Engineer: The surface our binder covers is a mostly helical patch on Cmr5, a type III-B CRISPR-associated protein from Nocardiopsis, where small and nonpolar residues lie among charged ones. The binder is an 81-residue minibinder.

Target sequence: MSETTRVDQRLARIAHDILPEQVSRELRTRMRQLPSRLRGGGLAATYAFILSKSKNDPKDSLGYAYHRLAAKIAEHVAERHLLGPLDPDISQRGFMRALSEADTRRYARVCAEVDALAVWLSRLADAYYEGPKAGEDDAREQQGRQET

Starting binder: GLEELLEELRQILRNGDTKEDYQEALDVLQQILDKADAEEEDDDDAFFELVEKAVSIVIDLYAVVYNGGDKEAAVAKKAHQ

Here is the predicted structure of the unmutated complex.
Amino acid sequence: MSETTRVDQRLARIAHDILPEQVSRELRTRMRQLPSRLRGGGLAATYAFILSKSKNDPKDSLGYAYHRLAAKIAEHVAERHLLGPLDPDISQRGFMRALSEADTRRYARVCAEVDALAVWLSRLADAYYEGPKAGEDDAREQQGRQET
Amino acid sequence: GLEELLEELRQILRNGDTKEDYQEALDVLQQILDKADAEEEDDDDAFFELVEKAVSIVIDLYAVVYNGGDKEAAVAKKAHQ
Repeated sequence: MSETTRVDQRLARIAHDILPEQVSRELRTRMRQLPSRLRGGGLAATYAFILSKSKNDPKDSLGYAYHRLAAKIAEHVAERHLLGPLDPDISQRGFMRALSEADTRRYARVCAEVDALAVWLSRLADAYYEGPKAGEDDAREQQGRQET
Repeated sequence: GLEELLEELRQILRNGDTKEDYQEALDVLQQILDKADAEEEDDDDAFFELVEKAVSIVIDLYAVVYNGGDKEAAVAKKAHQ
């Protein structure tokens, strides 16, 4: 099995572990936006955005998914040595700083893997979501007609 | 608010060139991230744009302080459309 194939399978597993069993409409929307945010703003800005939305509270499903995403990115980068040696206790803020300070080649490698992770998150969040998808205006109208 | 913090970052970049200035910028960025709940609940795109500007300043200041103004890595980290 090639190294690229092993990394991709690992990223798919990480994406699965980040998402809750029940994906809300809002969480699905946010996960589907991630690839575009990475393309438009870059990894460092996107990571800072994720931190700002992160809540270490399992009762806040969206905030907790962001919390796990930020943690899993840092763990993966540290375990794989993509930015060189990192303190295993590096804080999420410390990791965001490390991204800002990284050289071009290392940063590009992290970008490629985080982008692949974001694509997995988008696909899995879409697959795990069980509510209405297309025609949300239609769903709202149907709810009004079918309520009671 | 958030725009005042972003302007504070701009002033640090305009006037600063020391490691202490870089640390101050990191602290201001953290304040921006901490305030997100209060000010940006219903417009994630506007908030993301503000965060992008803030992070861009921090990246530029790092280049000034530690890389002698070499902006090659800074440009690479500022994604483009």

Analyst: Every structure and binding effect I describe comes from prediction, and none from measurement. Each variant makes one change to the best binder so far, the incumbent, and is compared with it.

Engineer: The binder's Glu72, in helix 4, only grazes target Thr104. Is Glu72Asp a good idea or a bad idea for binding?

Analyst: Neither, really. Predicted binding holds steady. The shorter aspartate has no lasting contact with the target, which suggests that the brush with Thr104 is worth little. The starting design stays the incumbent.

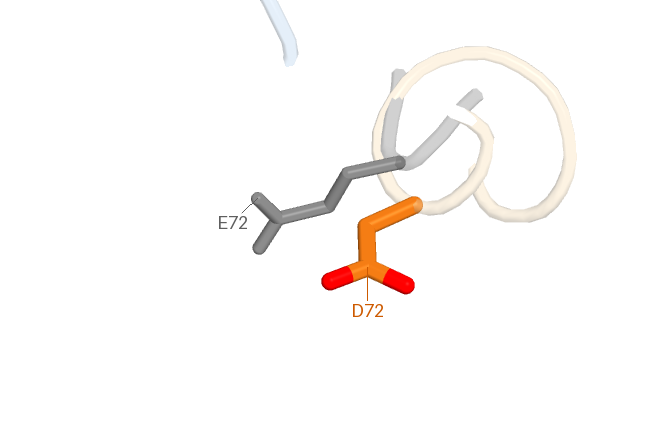
Glu72Asp, with the old side chain gray and the new one orange; target residues, blue in close-ups, are too distant to appear here. Here and below, any dashes link polar atoms that lie close in one sampled model; the text goes by what most predictions agree on, which may be fewer bonds.

Engineer: Gln23, in binder helix 2, just reaches target Arg97. Does Gln23Met tend to improve binding or spoil it?

Analyst: It seems to do neither in the predictions. Methionine rests against Arg97, but the added contact brings no evident advantage, so glutamine stays.

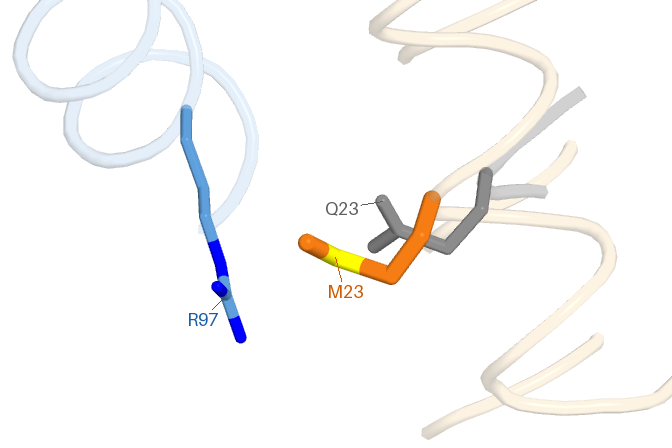
Gln23Met beside target Arg97.

Engineer: Glu40 sits in a binder loop and has no steady partner on the target. Predict the consequence of Glu40Asp for target engagement.

Analyst: Probably no change in modelled engagement. Aspartate keeps the negative charge on a side chain one carbon shorter, and it finds no partner either.

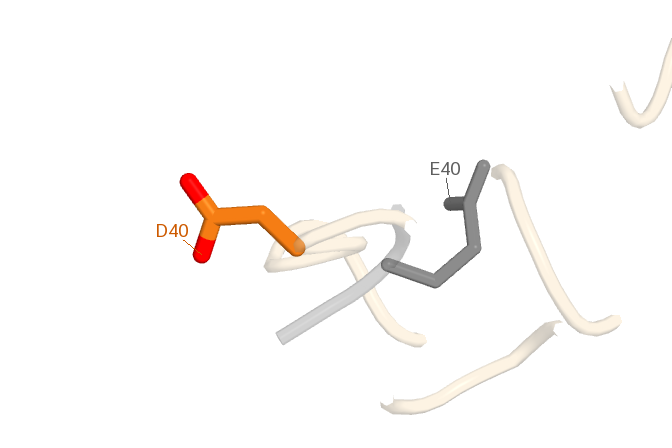
Glu40Asp, with the old binder laid onto the new pose and no target residue near enough to draw.

Engineer: What about Glu40Ile at that same unpartnered loop position: good idea or bad?

Analyst: Bad idea; predicted binding drops sharply. The variant cannot be placed on the target with confidence, and the old contacts don't explain the loss. Since aspartate is tolerated, perhaps the loop needs a polar or acidic residue, or accommodates a branched, greasy one poorly. Glu40 stays.

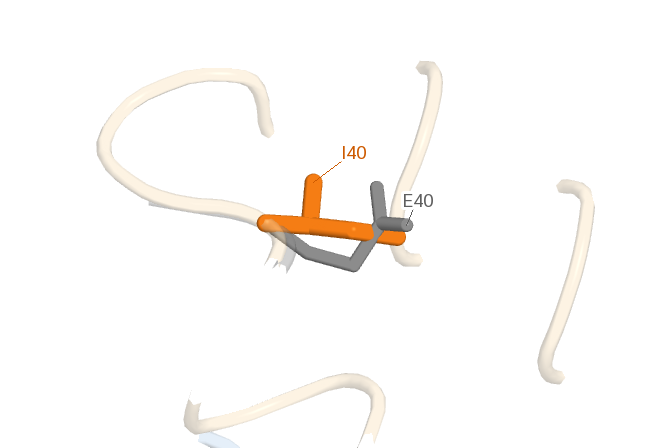
Glu40Ile laid onto the incumbent's pose, with no target residue near enough to draw.

Engineer: Gln30, in binder helix 2, lies against target Arg93 and hydrogen bonds to it. What do you expect of Gln30Phe?

Analyst: Much stronger predicted engagement, and this variant becomes the incumbent. Phenylalanine gives up the hydrogen bond but still leans on Arg93, and now reaches target Met96. An aromatic ring probably suits the arginine's hydrocarbon stem and the nonpolar methionine better than an amide does. Elsewhere, binder Tyr22 settles against target Glu101, binder Gln23 hydrogen bonds to target Arg97, and binder Leu33 meets target Leu51, so the whole helix may be better seated.

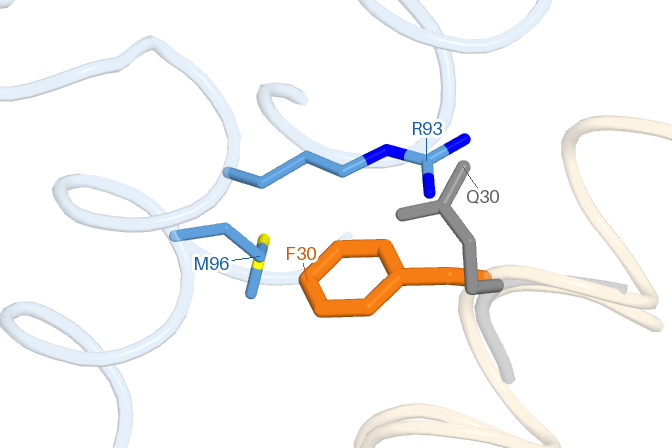
Gln30Phe with target Arg93 and Met96.

Engineer: Val55, in binder helix 3, nestles against target Ala44, Ala45 and Met96. Is Val55His a good idea or a bad one?

Analyst: A bad one, with a large fall in computed binding. No reliable bound arrangement emerges, so there are no new contacts to read. The likely trouble is that a larger, polar ring cannot fit a close, nonpolar spot that suits valine. The incumbent keeps Val55.

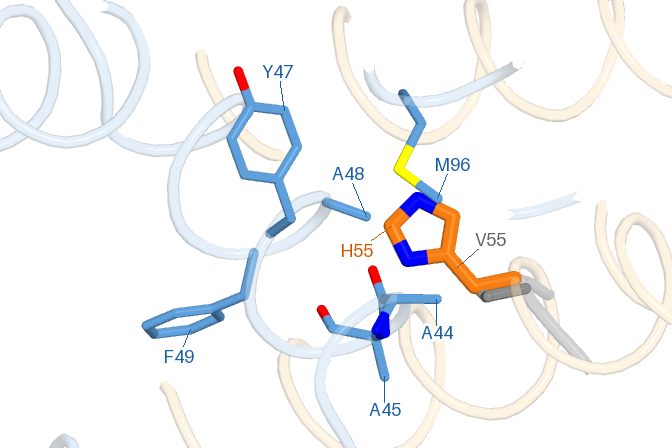
Val55His laid onto the incumbent's pose, among target Ala44, Ala45, Tyr47, Ala48, Phe49 and Met96.

Engineer: Asp37, in binder helix 2, forms a salt bridge with target Lys55. Does Asp37Asn tend to improve or spoil binding?

Analyst: It is predicted to improve it, so Asn37 joins Phe30 in the incumbent. Asparagine hydrogen bonds to the backbone of target Ser52 and Ser54 and lies against Ser52 and Lys55, while its own backbone bonds to Lys55. The backbone of binder Glu41 also gains a hydrogen bond to target Lys53. An amide can donate hydrogen bonds as well as accept them, which plausibly suits this stretch of target backbone better than a carboxylate does.

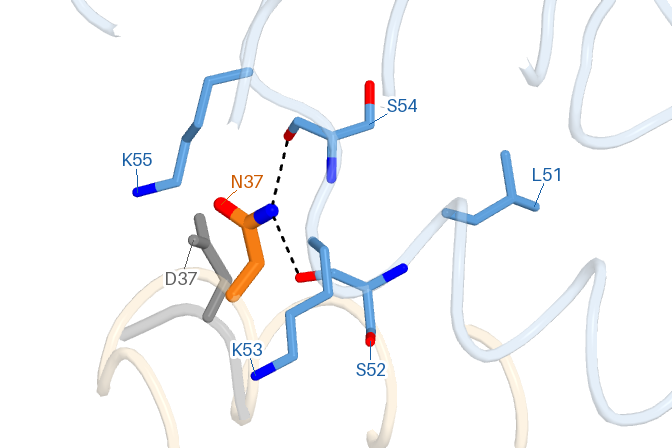
Asp37Asn alongside target residues Leu51 through Lys55.

Engineer: Take that binder loop residue, Glu41, with its backbone bond to target Lys53. Predict the consequence of Glu41Pro.

Analyst: Engagement is expected to stay about the same. Proline, which has no backbone amide hydrogen, makes only glancing contact with Lys53. The hydrogen bond disappears at no clear cost, so it is probably not the main benefit of Asp37Asn.

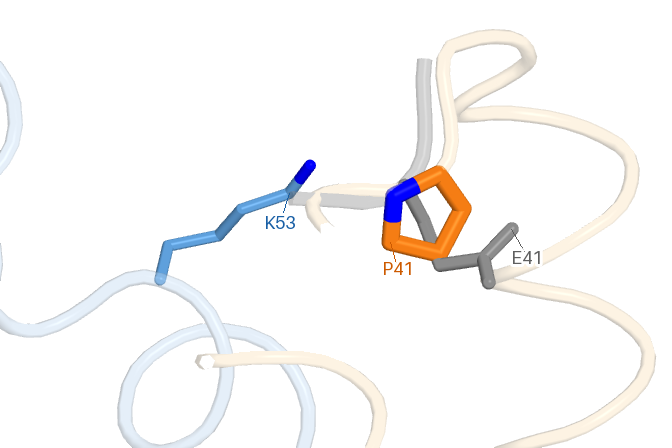
Glu41Pro near target Lys53.

Engineer: Glu52, in binder helix 3, sits against target Gly41 and Ala45. Glu52Val: good idea or bad?

Analyst: Neither; modelled affinity holds. Valine keeps only the contact with Ala45. Binder Ala79 picks up target Gly41, while binder Phe48 loses target Ala45. The packing seems to be redistributed without a net gain, and the incumbent stands.

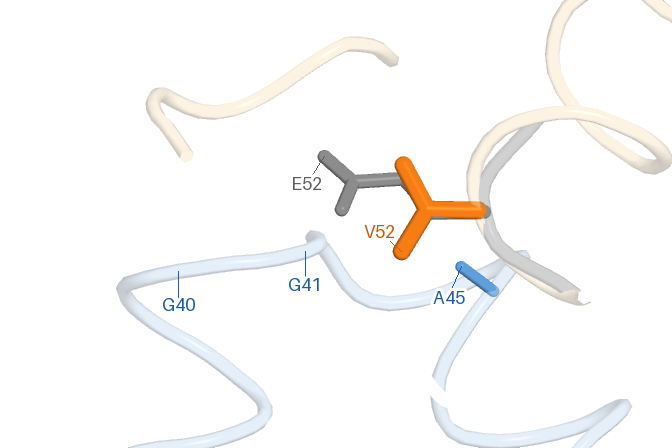
Glu52Val with target Gly40, Gly41 and Ala45.

Engineer: Binder Gln23 now hydrogen bonds to target Arg97. Would Gln23Glu help binding or hurt it?

Analyst: Apparently neither, as computed. Glutamate turns the hydrogen bond into a salt bridge with Arg97. The cost of drawing water away from two charges may offset their attraction, so Gln23 remains.

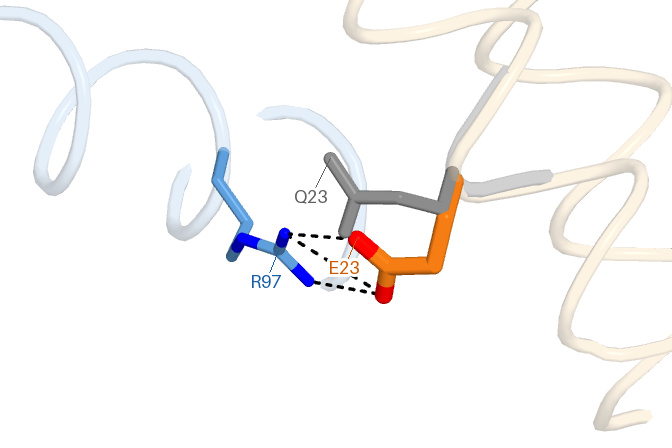
Gln23Glu beside target Arg97.

Engineer: Asp45, in binder helix 3, has a salt bridge to target Arg37. What does Asp45Asn do to engagement?

Analyst: Probably nothing, going by the prediction. Asparagine holds on to the same arginine through a hydrogen bond. A polar partner seems sufficient here, even without the charge.

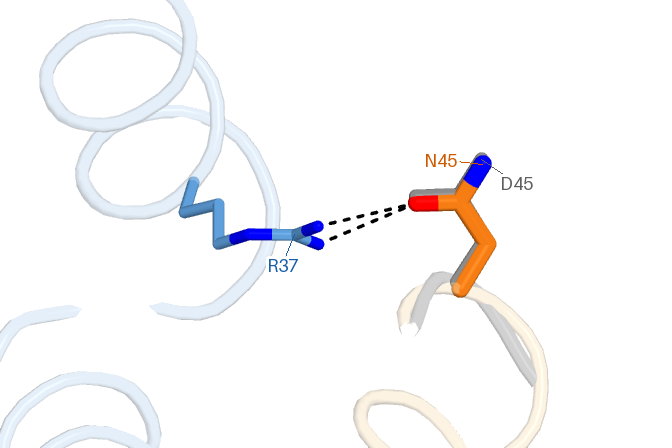
Asp45Asn beside target Arg37.

Engineer: Ala73, in binder helix 4, lightly brushes target Ala102 and Thr104. Is Ala73Gln a good move or a bad one?

Analyst: Neither, really. Expected binding stays level. The longer glutamine reaches target Asp103 and rests on it, but that contact may be too peripheral to matter.

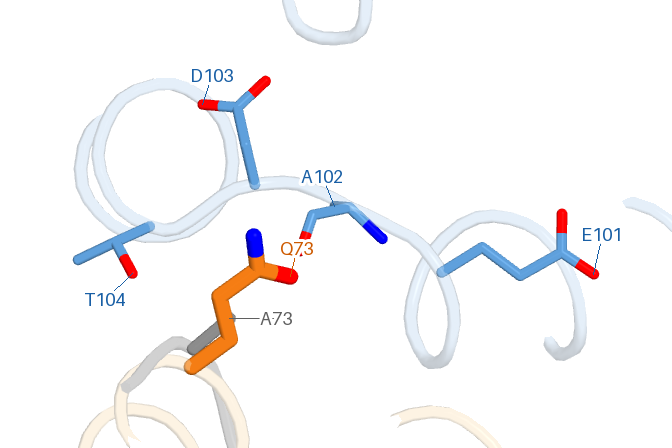
Ala73Gln with target Glu101, Ala102, Asp103 and Thr104.

Engineer: Tyr66, in binder helix 3, makes no consistent contact with the target. Does Tyr66Gln tend to strengthen or weaken binding?

Analyst: The predictions suggest neither. Glutamine has no steady partner there either. Binder Lys77 does lose its hydrogen bonds to the backbone of target Leu99, Ser100 and Ala102, which hints that they contribute less than their appearance suggests. Tyr66 stays.

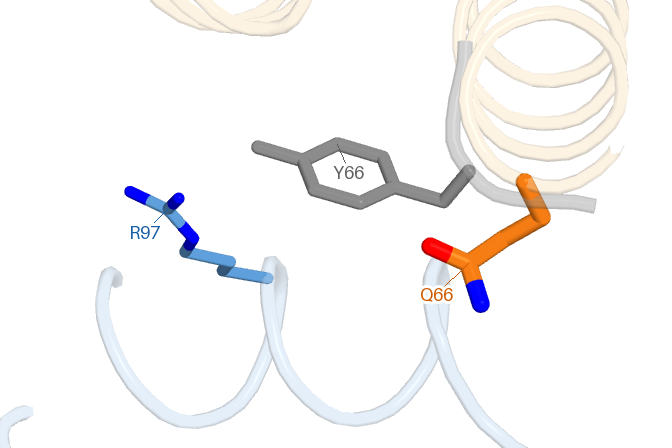
Tyr66Gln with target Arg97.

Engineer: Binder Asn37 has its hydrogen bonds to target Ser52, Ser54 and Lys55. Predict the consequence of Asn37Val.

Analyst: Weaker engagement is predicted, so asparagine stays. Valine still touches Ser52, but the hydrogen bonds are gone, and binder Leu33 loses its own contact with that serine. Valine is uncharged too, so the advantage of asparagine over aspartate probably comes from its hydrogen bonding more than from simply removing a charge.

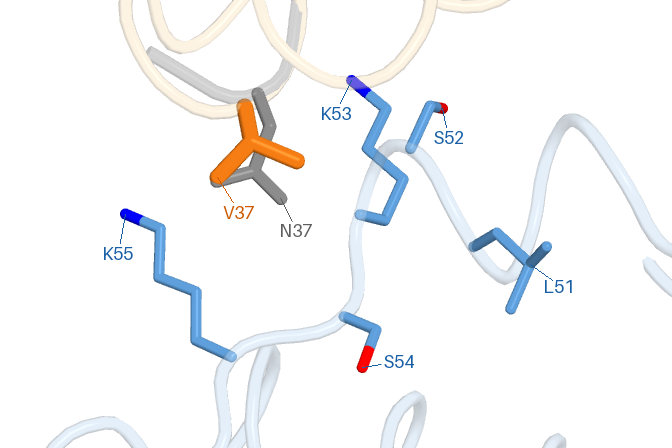
Asn37Val alongside target residues Leu51 through Lys55.

Engineer: Tyr62, in binder helix 3, leans on target Glu101. Tyr62Ala: good idea or bad?

Analyst: Neither. Computed binding is about the same. Alanine contacts target Ser100, and binder Tyr66 takes over against Glu101. Meanwhile binder Glu52, Ile59 and Lys77 lose their packing with target Ala45, Ser100 and Ala102, respectively. The neighbouring tyrosine may be compensating for the missing ring. The incumbent is unchanged.

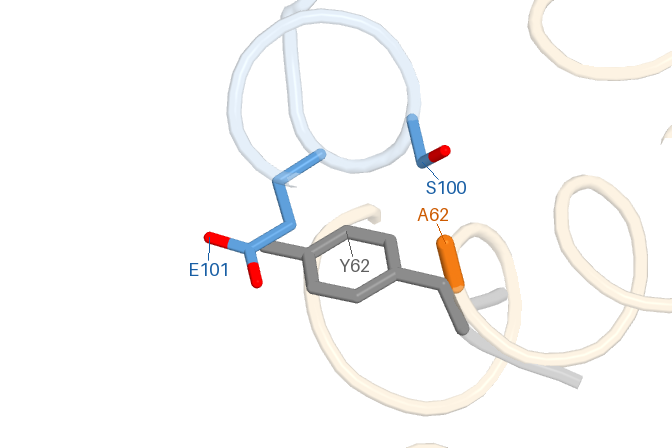
Tyr62Ala with target Ser100 and Glu101.

Engineer: Back in the binder loop, Glu41 bonds through its backbone to target Lys53. Does Glu41Ile improve binding or spoil it?

Analyst: It seems to do neither, as modelled. Isoleucine keeps that backbone bond. With proline also tolerated, the side chain here appears to matter little, in contrast to neighbouring position 40, where isoleucine fares very poorly in the starting design.

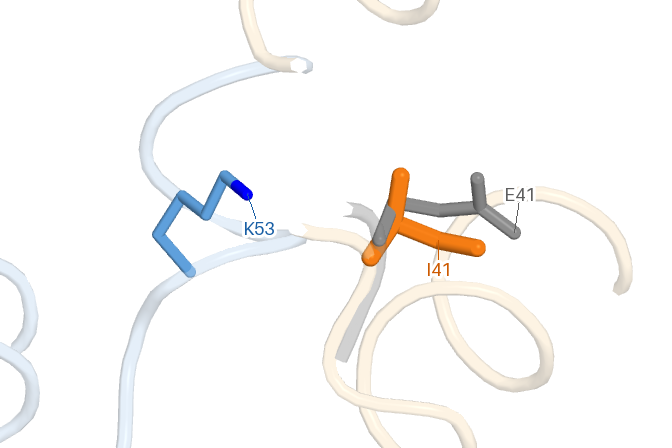
Glu41Ile near target Lys53.

Engineer: In this incumbent, Glu40 has a salt bridge with target Lys55. What consequence do you predict for Glu40Asp in that setting?

Analyst: Probably no change in computed engagement. Aspartate has no stable target contact, presumably because it is too short to reach the lysine. That salt bridge looks dispensable, though losing it gains nothing.

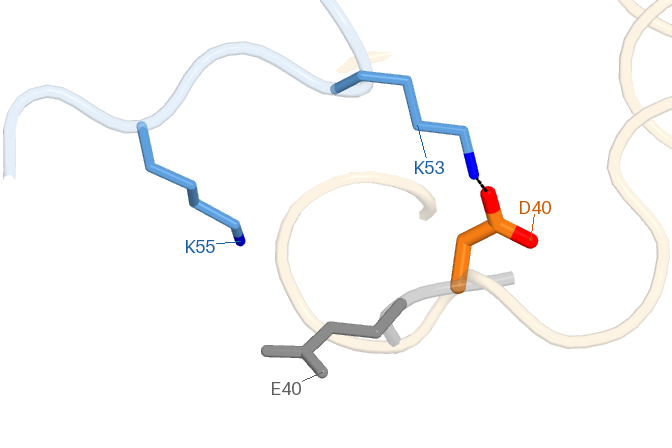
Glu40Asp with target Lys53 and Lys55.

Engineer: Binder Ala73 still only skims target Ala102 and Thr104. Is Ala73Glu a good idea or a bad idea?

Analyst: Neither; predicted affinity holds steady. Glutamate makes only faint contact with target Ala102, Asp103 and Thr104. As with glutamine, there seems to be room for a longer side chain but little reward for it.

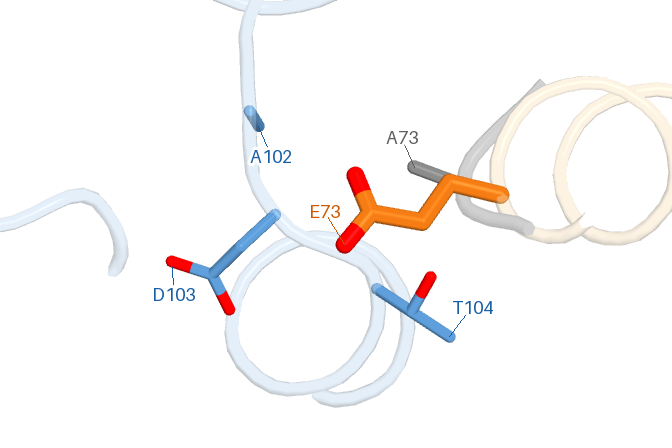
Ala73Glu with target Ala102, Asp103 and Thr104.

Engineer: Which design comes out best overall?

Analyst: The one carrying Gln30Phe and Asp37Asn. It is predicted to bind far better than the starting design, and its interface is modelled with confidence.

Final binder: GLEELLEELRQILRNGDTKEDYQEALDVLFQILDKANAEEEDDDDAFFELVEKAVSIVIDLYAVVYNGGDKEAAVAKKAHQ

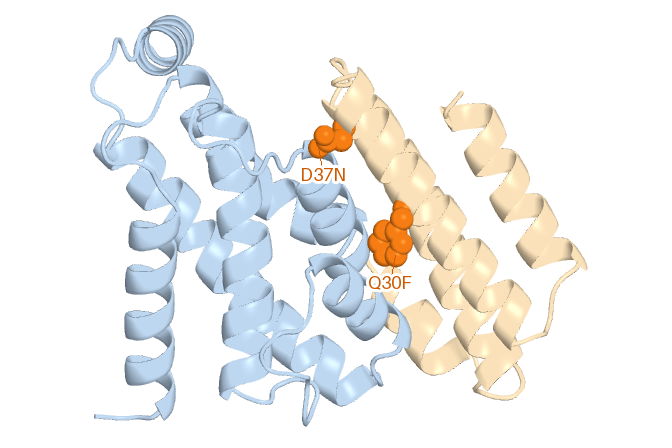
The whole final complex, with the target pale blue, the binder pale orange, and the side chains changed by Gln30Phe and Asp37Asn as orange spheres.

Engineer: So what does this target want from a binder?

Analyst: The predictions favor close nonpolar packing from binder helices 2 and 3, with hydrogen bonds alongside. That means an aromatic ring at binder position 30, against target Arg93 and Met96; a compact nonpolar residue at 55, against target Ala44, Ala45 and Met96; and an amide at 37, bonding to the backbone of target Ser52 and Ser54. Binder Leu33, Phe47, Phe48 and Val51 also cover the target helix that bears Ala45, Ala48 and Phe49, though no variant tests them.

They disfavor a bulky polar ring at binder position 55, valine in place of the amide at 37, and isoleucine at 40, where either acidic residue serves. The changes tried at binder positions 23, 41, 45, 52, 62, 66, 72 and 73 leave predicted binding about level, even when they add or remove a salt bridge. On this surface, the predictions favor a snug fit and well-placed hydrogen bonds over extra charge pairs.